Researcher: The target is an Imm33 domain-containing immunity protein from Actinomycetes.

Target sequence: MTQRPEYLEGAGGVIASRRILDGTARLAWAVRERSVNPQDNGWRFFSDADDDEYLNDASNLAVADFNTVARIEPAVIGIYSLPVGADLQLVRDGDRRRWVDNHTGAEVAL

Starting minibinder: NANGSTISFKVMLELLLQFIELFPESFSDEVVEEIVRTLAEMFRDDPNGEEHIREFYEEYRRRQ

Structure prediction before any mutation:
């Protein structure tokens, strides 16, 4: 675990569960979708408490700067460059974090 | 496991309002119209799409 936050200049905006942003649940899921506007970098971040009904209600989601999410969960820095179509589960193993590719079930080497 | 959730057309339009609020210098009227057109094509099977677009523009104009 680094002792200082990492920062990605110009990383852009993301869609995130408000549970991640207010700290009531942990980031567990990251997908990269086609960008829908010039400020959208395509990342969508969901918590371990979110279900389909929750995610289909705009009041439960927020647009945030990618670096805001990175300050909360630094593991997202490592996946930033993965292409559209990425679909990853964040697994915690003690104080280590690793990403598992939901398409293959395999850990992603970063 | 929140696996593969689908964000609806209505929700995407509401999130576009949040993008505009967060990055106001990036969204001229012309850029917004292009984005809405792209979203409408992506969600062309939504039977209430025209109503969602109308509601979006009512709120967008209100915020101007």

Modeller: Every structure and outcome here comes from computational prediction, with nothing measured in a lab.

Researcher: The first candidate makes the binder mutations V11W and F23S. Val11, in helix 1, touches target Asn56, Asp57 and Ala58, while loop residue Phe23 touches target Gly13 and Gln39. What is the expected binding relative to the start?

Modeller: Likely much impaired, so the start remains the running best. Trp11 shifts to target Ala58 and Ser59, and Ser23 loses target Gly13. Excess bulk at 11 or the missing ring at 23 could be responsible.

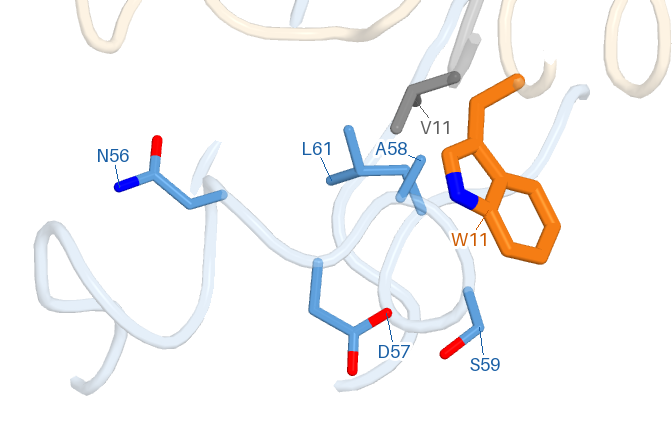
V11W near target Asn56, Ala58 and Ser59, with the old side chain gray, the new one orange and target residues blue. These views use one predicted model apiece and draw its polar contacts as dashes; the text follows the consensus of the predictions, so the two can differ.

Researcher: T6I and F23Y both change loops. Thr6 has no steady contact, and Phe23 meets target Gly13 and Gln39. Which way does binding move?

Modeller: Upward: predicted binding improves, and both mutations carry forward. Ile6 grazes target Glu33, Tyr23 rests on target Gln39, and binder Ile7 gains target Leu61. These small shifts don't clearly explain the gain.

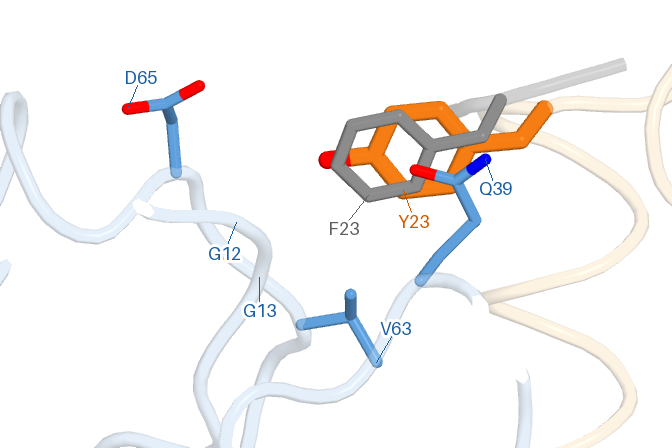
F23Y beside target Gly12, Gly13, Gln39 and Asp65.

Researcher: Do V11I and S26E undermine the running best? Val11 lies against target Asn56, Asp57 and Ala58, and loop residue Ser26 hydrogen-bonds to target Gln39.

Modeller: No, the candidate is predicted to keep pace, and the running best stays. Ile11 keeps the same partners, while Glu26 touches target Gln39 without the hydrogen bond, suggesting that bond is dispensable.

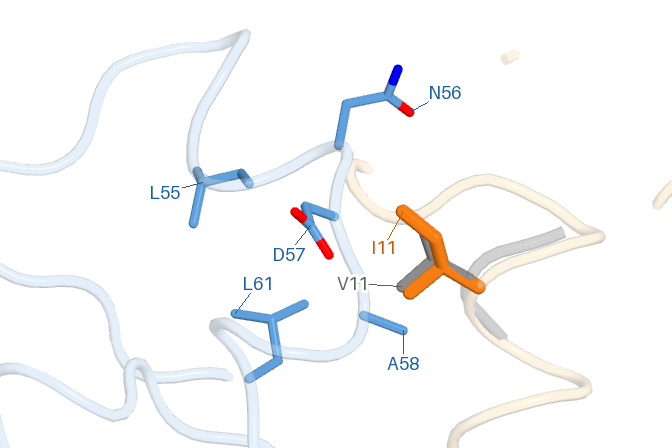
V11I beside target Asn56, Asp57 and Ala58.

Researcher: What is expected of F27Y with I35S? Loop residue Phe27 touches target Asn37 and Gln39, and Ile35, in helix 2, touches that same asparagine.

Modeller: Likely improved binding, so both are kept. Tyr27 hydrogen-bonds to target Asn37 and the Pro38 backbone, and Ser35 still touches the asparagine. Binder Leu16, Val31 and Thr38 also gain contacts along this target loop, though Met12 and Phe19 lose some. The added hydroxyl and smaller serine may together let the loop settle differently.

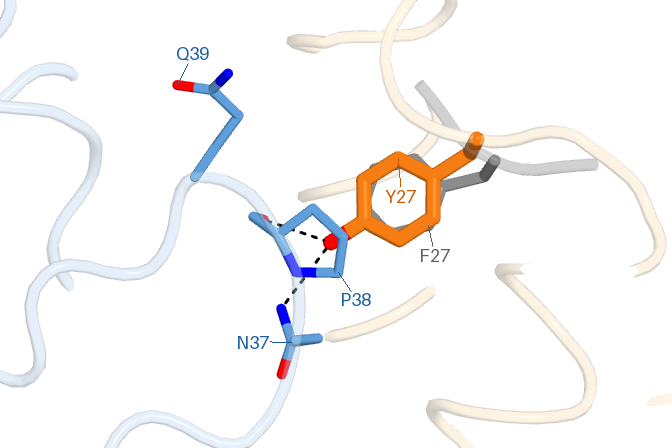
F27Y beside target Asn37, Pro38 and Gln39.

Researcher: For S5K with F19Y, which direction does binding take? Loop residue Ser5 hydrogen-bonds to target Glu33, and Phe19, in helix 1, sits against target Gly13, Ile15, Asp40 and Val63.

Modeller: Downward: modelled binding deteriorates, and neither is kept. Lys5 has no steady partner, and Tyr19 trades target Gly13 and Ile15 for Asn37 and Gln39. Its hydroxyl may pull the ring off the nonpolar surface toward polar neighbours.

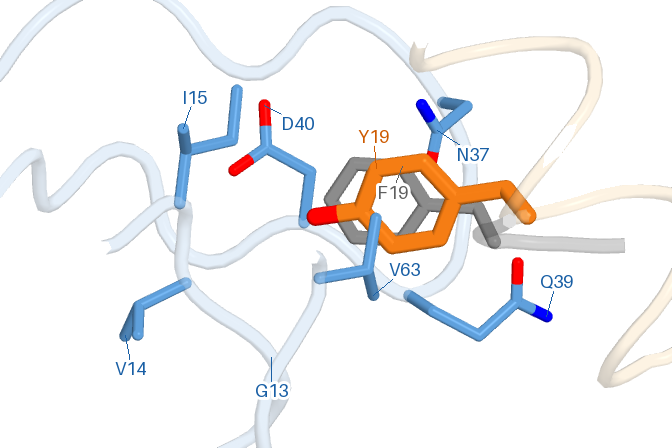
F19Y among target Gly13, Ile15, Asn37, Gln39 and Val63.

Researcher: Do I7F and E14I undermine what already works? Loop residue Ile7 contacts target Ile15, Phe46 and Leu61, and Glu14, in helix 1, contacts target Ala58.

Modeller: No, they are predicted to build on it, and both join the running best. Phe7 keeps those partners and adds target Arg44, Ile14 stays on target Ala58, and binder Tyr23 gains a hydrogen bond to the target's Gly12 backbone. Fuller hydrophobic packing may help, but neither mutation can take the credit alone.

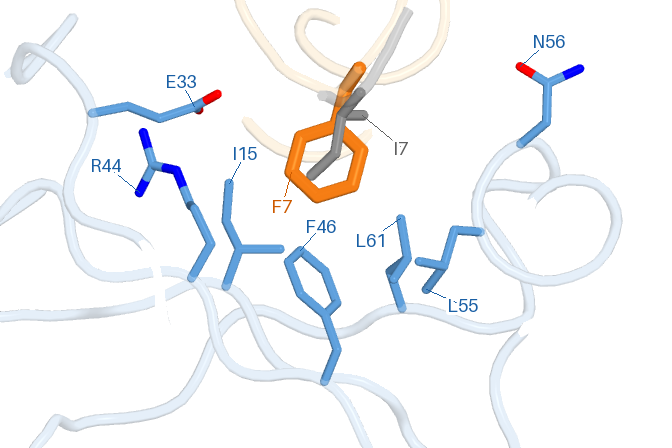
I7F among target Ile15, Arg44, Phe46 and Leu61.

Researcher: Take I6F with M42Y. Ile6 now lies on target Trp29, Val31 and Phe46, its backbone hydrogen-bonded to Glu33. Met42, in helix 2, touches target Val36. What is the expected outcome?

Modeller: Likely comparable, so the running best stands. Phe6 keeps the backbone bond but loses target Val31, and Tyr42 adds target Arg34. Rings seem to be accommodated without benefit.

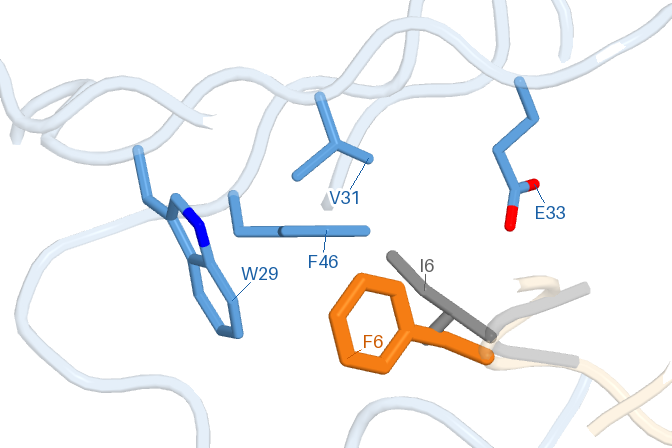
I6F beside target Trp29, Val31, Glu33 and Phe46.

Researcher: Does binding shift either way with S5K and M42E? Ser5 hydrogen-bonds to target Glu33, and Met42 rests on target Val36.

Modeller: No shift is predicted, and neither is adopted. Lys5 only brushes target Glu33, while Glu42 forms a salt bridge with target Arg34. That charge pair may merely offset lost packing and the cost of shedding water.

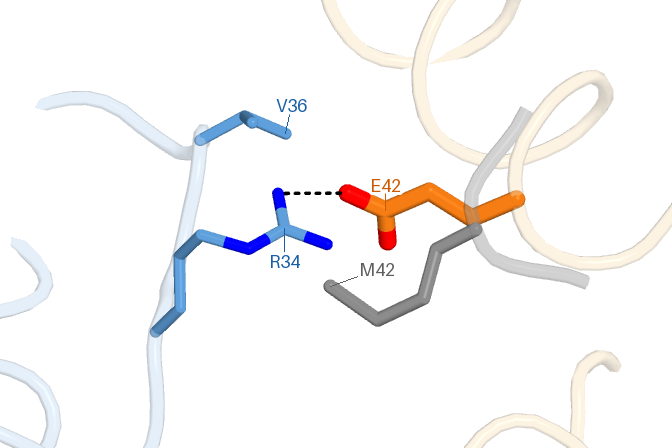
M42E beside target Arg34 and Val36.

Researcher: Do F19W and R54K undermine the running best? Phe19 now spans target Gly13, Ile15, Asn37, Gln39, Asp40 and Val63. Arg54, in helix 3, has no steady contact.

Modeller: Yes, they weaken predicted binding and are dropped. Lys54 stays off the target. Trp19 loses target Gly13, and binder Tyr23 loses its hydrogen bonds to the target's Gly12 and Gly13 backbone. The larger ring probably disturbs its neighbour's fit.

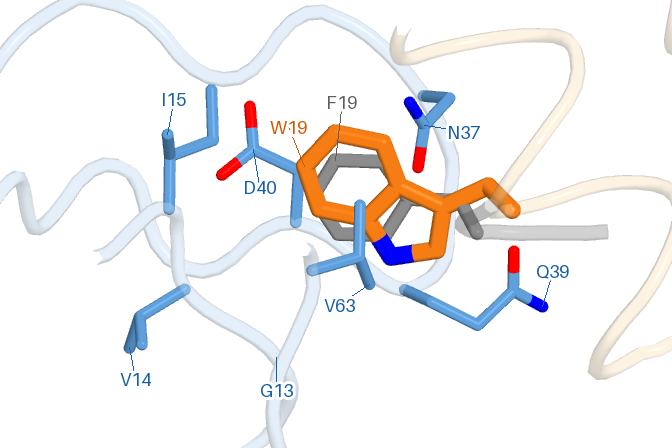
F19W among target Gly13, Ile15, Asp40 and Val63.

Researcher: How should S5N with Y27L compare? Ser5 hydrogen-bonds to target Glu33, and Tyr27 both touches and hydrogen-bonds to target Asn37 and Pro38.

Modeller: Likely on a par with the running best, which stays. Asn5 grazes target Glu33, and Leu27 moves onto target Gln39. The tyrosine's hydrogen bonds therefore look replaceable in this setting.

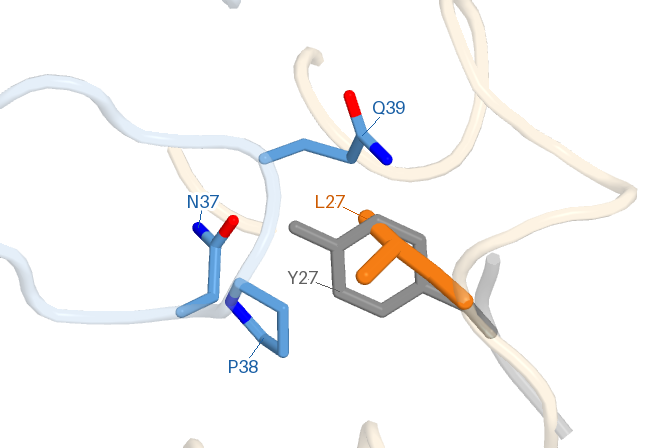
Y27L beside target Asn37, Pro38 and Gln39.

Researcher: F19D and Y27Q replace two rings, the first on the patch around target Gly13, Ile15 and Val63, the second on target Asn37 and Pro38. Which way does binding go?

Modeller: Sharply downward in the prediction, so both are discarded. Asp19 hydrogen-bonds to target Asn37 but otherwise touches only Val63, and Gln27 skims target Asn37 and Gln39. A short, charged side chain probably covers the nonpolar patch poorly and may be repelled by target Asp40, though Y27Q could contribute.

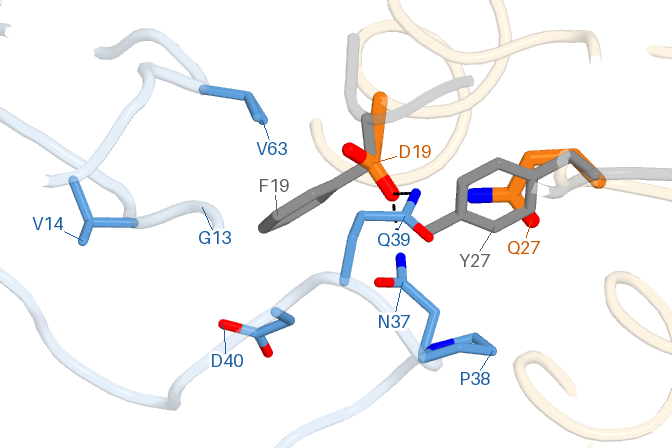
F19D and Y27Q near target Asn37, Pro38, Asp40 and Val63.

Researcher: Do S5T and L22Y set the design back? Ser5 hydrogen-bonds to target Glu33, and Leu22, in helix 1, covers target Val63 and Ala64.

Modeller: No, computed binding keeps pace, leaving the running best unchanged. Thr5 preserves the bond, and Tyr22 extends to target Asp65, hydrogen-bonding to its backbone. Binder Ile6 and Leu15 lose some packing, which may cancel any gain.

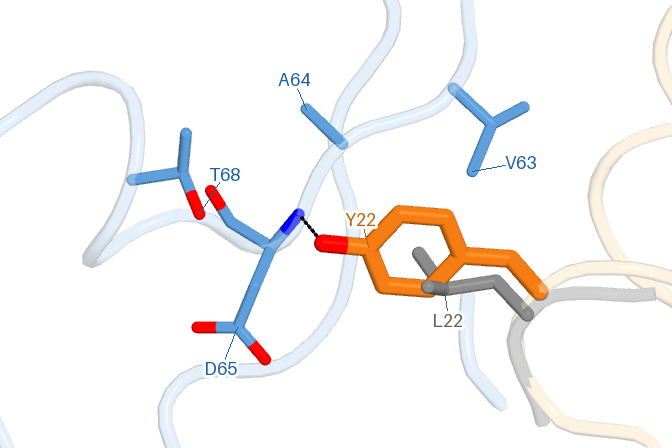
L22Y beside target Val63, Ala64 and Asp65.

Researcher: What is expected from F19N with V31Y? Phe19 occupies the patch around target Gly13, Ile15 and Val63, and binder Val31, in helix 2, touches target Pro38.

Modeller: Binding is likely much impaired, and neither is kept. Asn19 retains only target Val63, and Tyr31 has no steady contact. Asparagine is neutral, so losing the ring may be costly even without adding charge, although V31Y may share the blame.

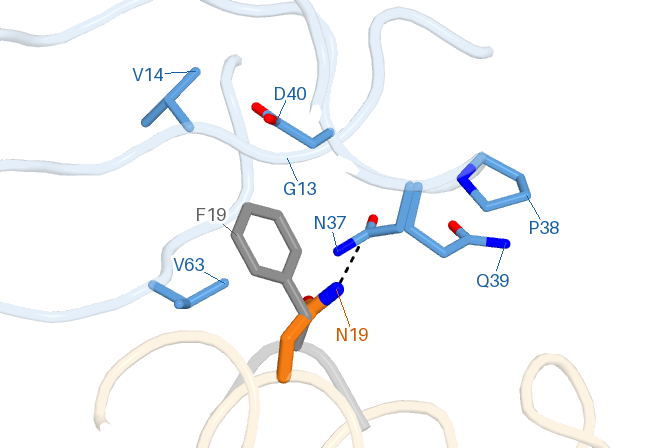
F19N near target Gly13, Asn37, Asp40 and Val63.

Researcher: For F7L with S26T, what is the direction of any change? Phe7 sits among target Ile15, Arg44, Phe46 and Leu61, and Ser26 hydrogen-bonds to target Gln39.

Modeller: No directional change is predicted, so the running best holds. Leu7 gives up only target Arg44, while Thr26 keeps the bond and adds target Pro38. Covering the hydrophobic residues seems to matter more at 7 than being aromatic.

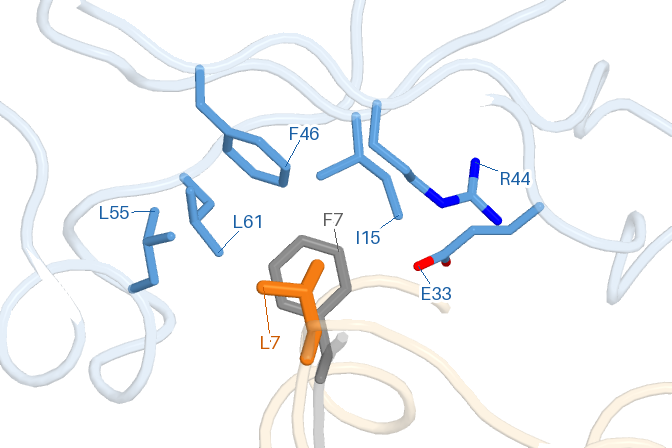
F7L among target Ile15, Arg44, Phe46 and Leu61.

Researcher: Do L15F and S26Y undermine the interface? Binder Leu15, in helix 1, contacts target Ile15, Leu61, Ala62 and Val63, and Ser26 hydrogen-bonds to target Gln39.

Modeller: No, the candidate is expected to match the running best, without replacing it. Phe15 keeps all but target Ala62, and Tyr26 leans on target Gln39 without bonding. The nonpolar strand surface apparently accepts a larger hydrophobic group.

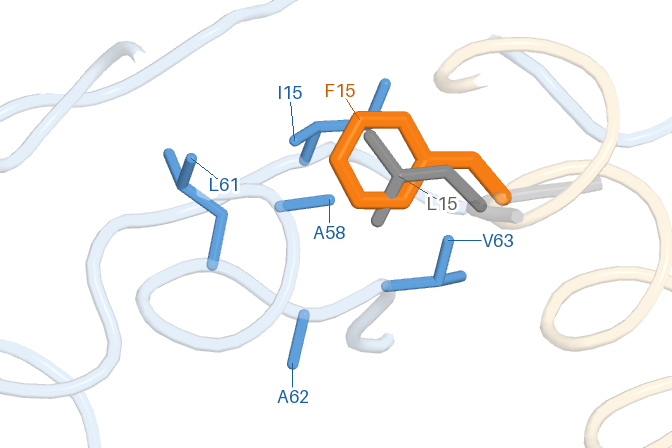
L15F against target Ile15, Leu61, Ala62 and Val63.

Researcher: What is the expected outcome of L15Q with Y23R? Leu15 covers that same strand surface. Tyr23 touches target Gly13 and Gln39, and hydrogen-bonds to target Asp65 and the Gly12 and Gly13 backbone.

Modeller: Likely impaired, so neither carries forward. Gln15 keeps only target Ile15. Arg23 touches target Gln39 and forms a salt bridge with Asp65, but loses the backbone bonds. The charge pair apparently cannot repay the combined losses.

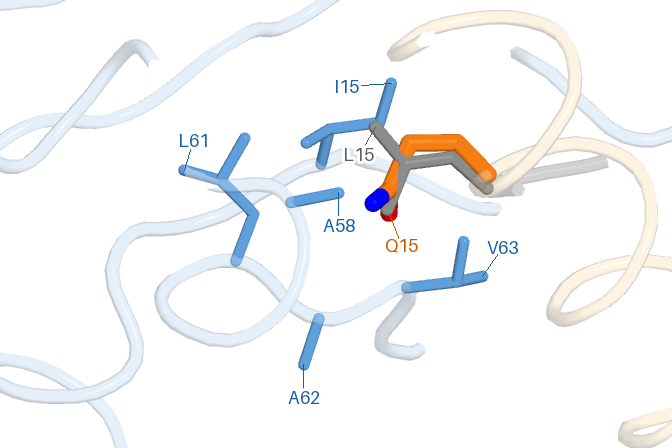
L15Q near target Ile15, Leu61, Ala62 and Val63.

Researcher: Which way do I14E and E58K move binding? Ile14 touches target Ala58, and binder Glu58, in helix 3, has no steady contact.

Modeller: Neither way in the prediction, and the running best stays. The restored Glu14 still touches target Ala58, and Lys58 finds no partner. Position 14 seems not to require a hydrophobic side chain.

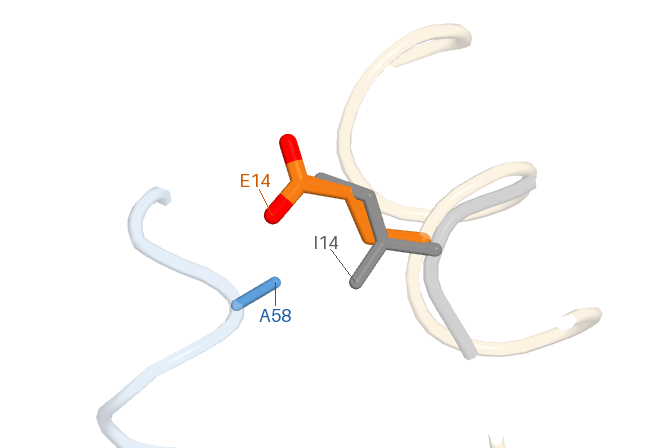
I14E beside target Ala58.

Researcher: Which design is best overall?

Modeller: The one carrying T6I, I7F, E14I, F23Y, F27Y and I35S. It is predicted to bind far better than the start, with a confidently modelled interface.

Its sequence: NANGSIFSFKVMLILLLQFIELYPESYSDEVVEESVRTLAEMFRDDPNGEEHIREFYEEYRRRQ

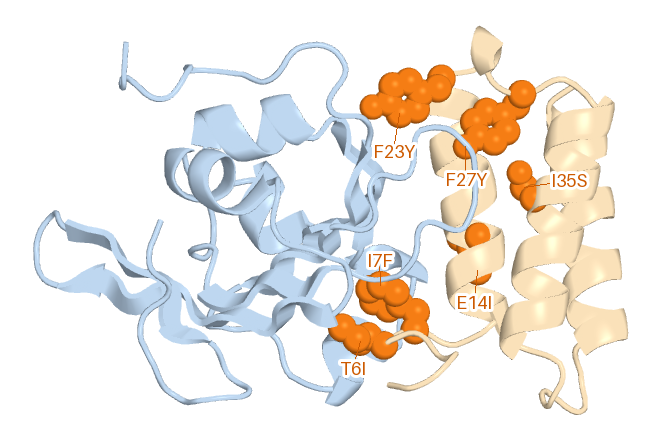
The final complex, with the target pale blue, the binder pale orange and side chains that differ from the start as orange spheres.

Researcher: What does this target want from a binder?

Modeller: The predictions favor hydrophobic cover for the target's strands: binder Ile6 on target Trp29, Val31 and Phe46, with phenylalanine or leucine at binder positions 7 and 15, around target Ile15 and Leu61. Binder Phe19 looks the most exacting, since every candidate replacing it fares worse, though each carries a second mutation.

Along the target's loops, they favor binder Tyr23, which combines packing with hydrogen bonds to target Gly12, Gly13 and Asp65. Binder Tyr27 suits target Asn37 and Pro38, although leucine is tolerated. Binder positions 5, 14, 26 and 42 appear permissive.

They argue against short polar residues or larger rings at 19, and against pairing tryptophan at 11 with serine at 23, or glutamine at 15 with arginine at 23. No candidate that trades packing for a salt bridge improves predicted binding.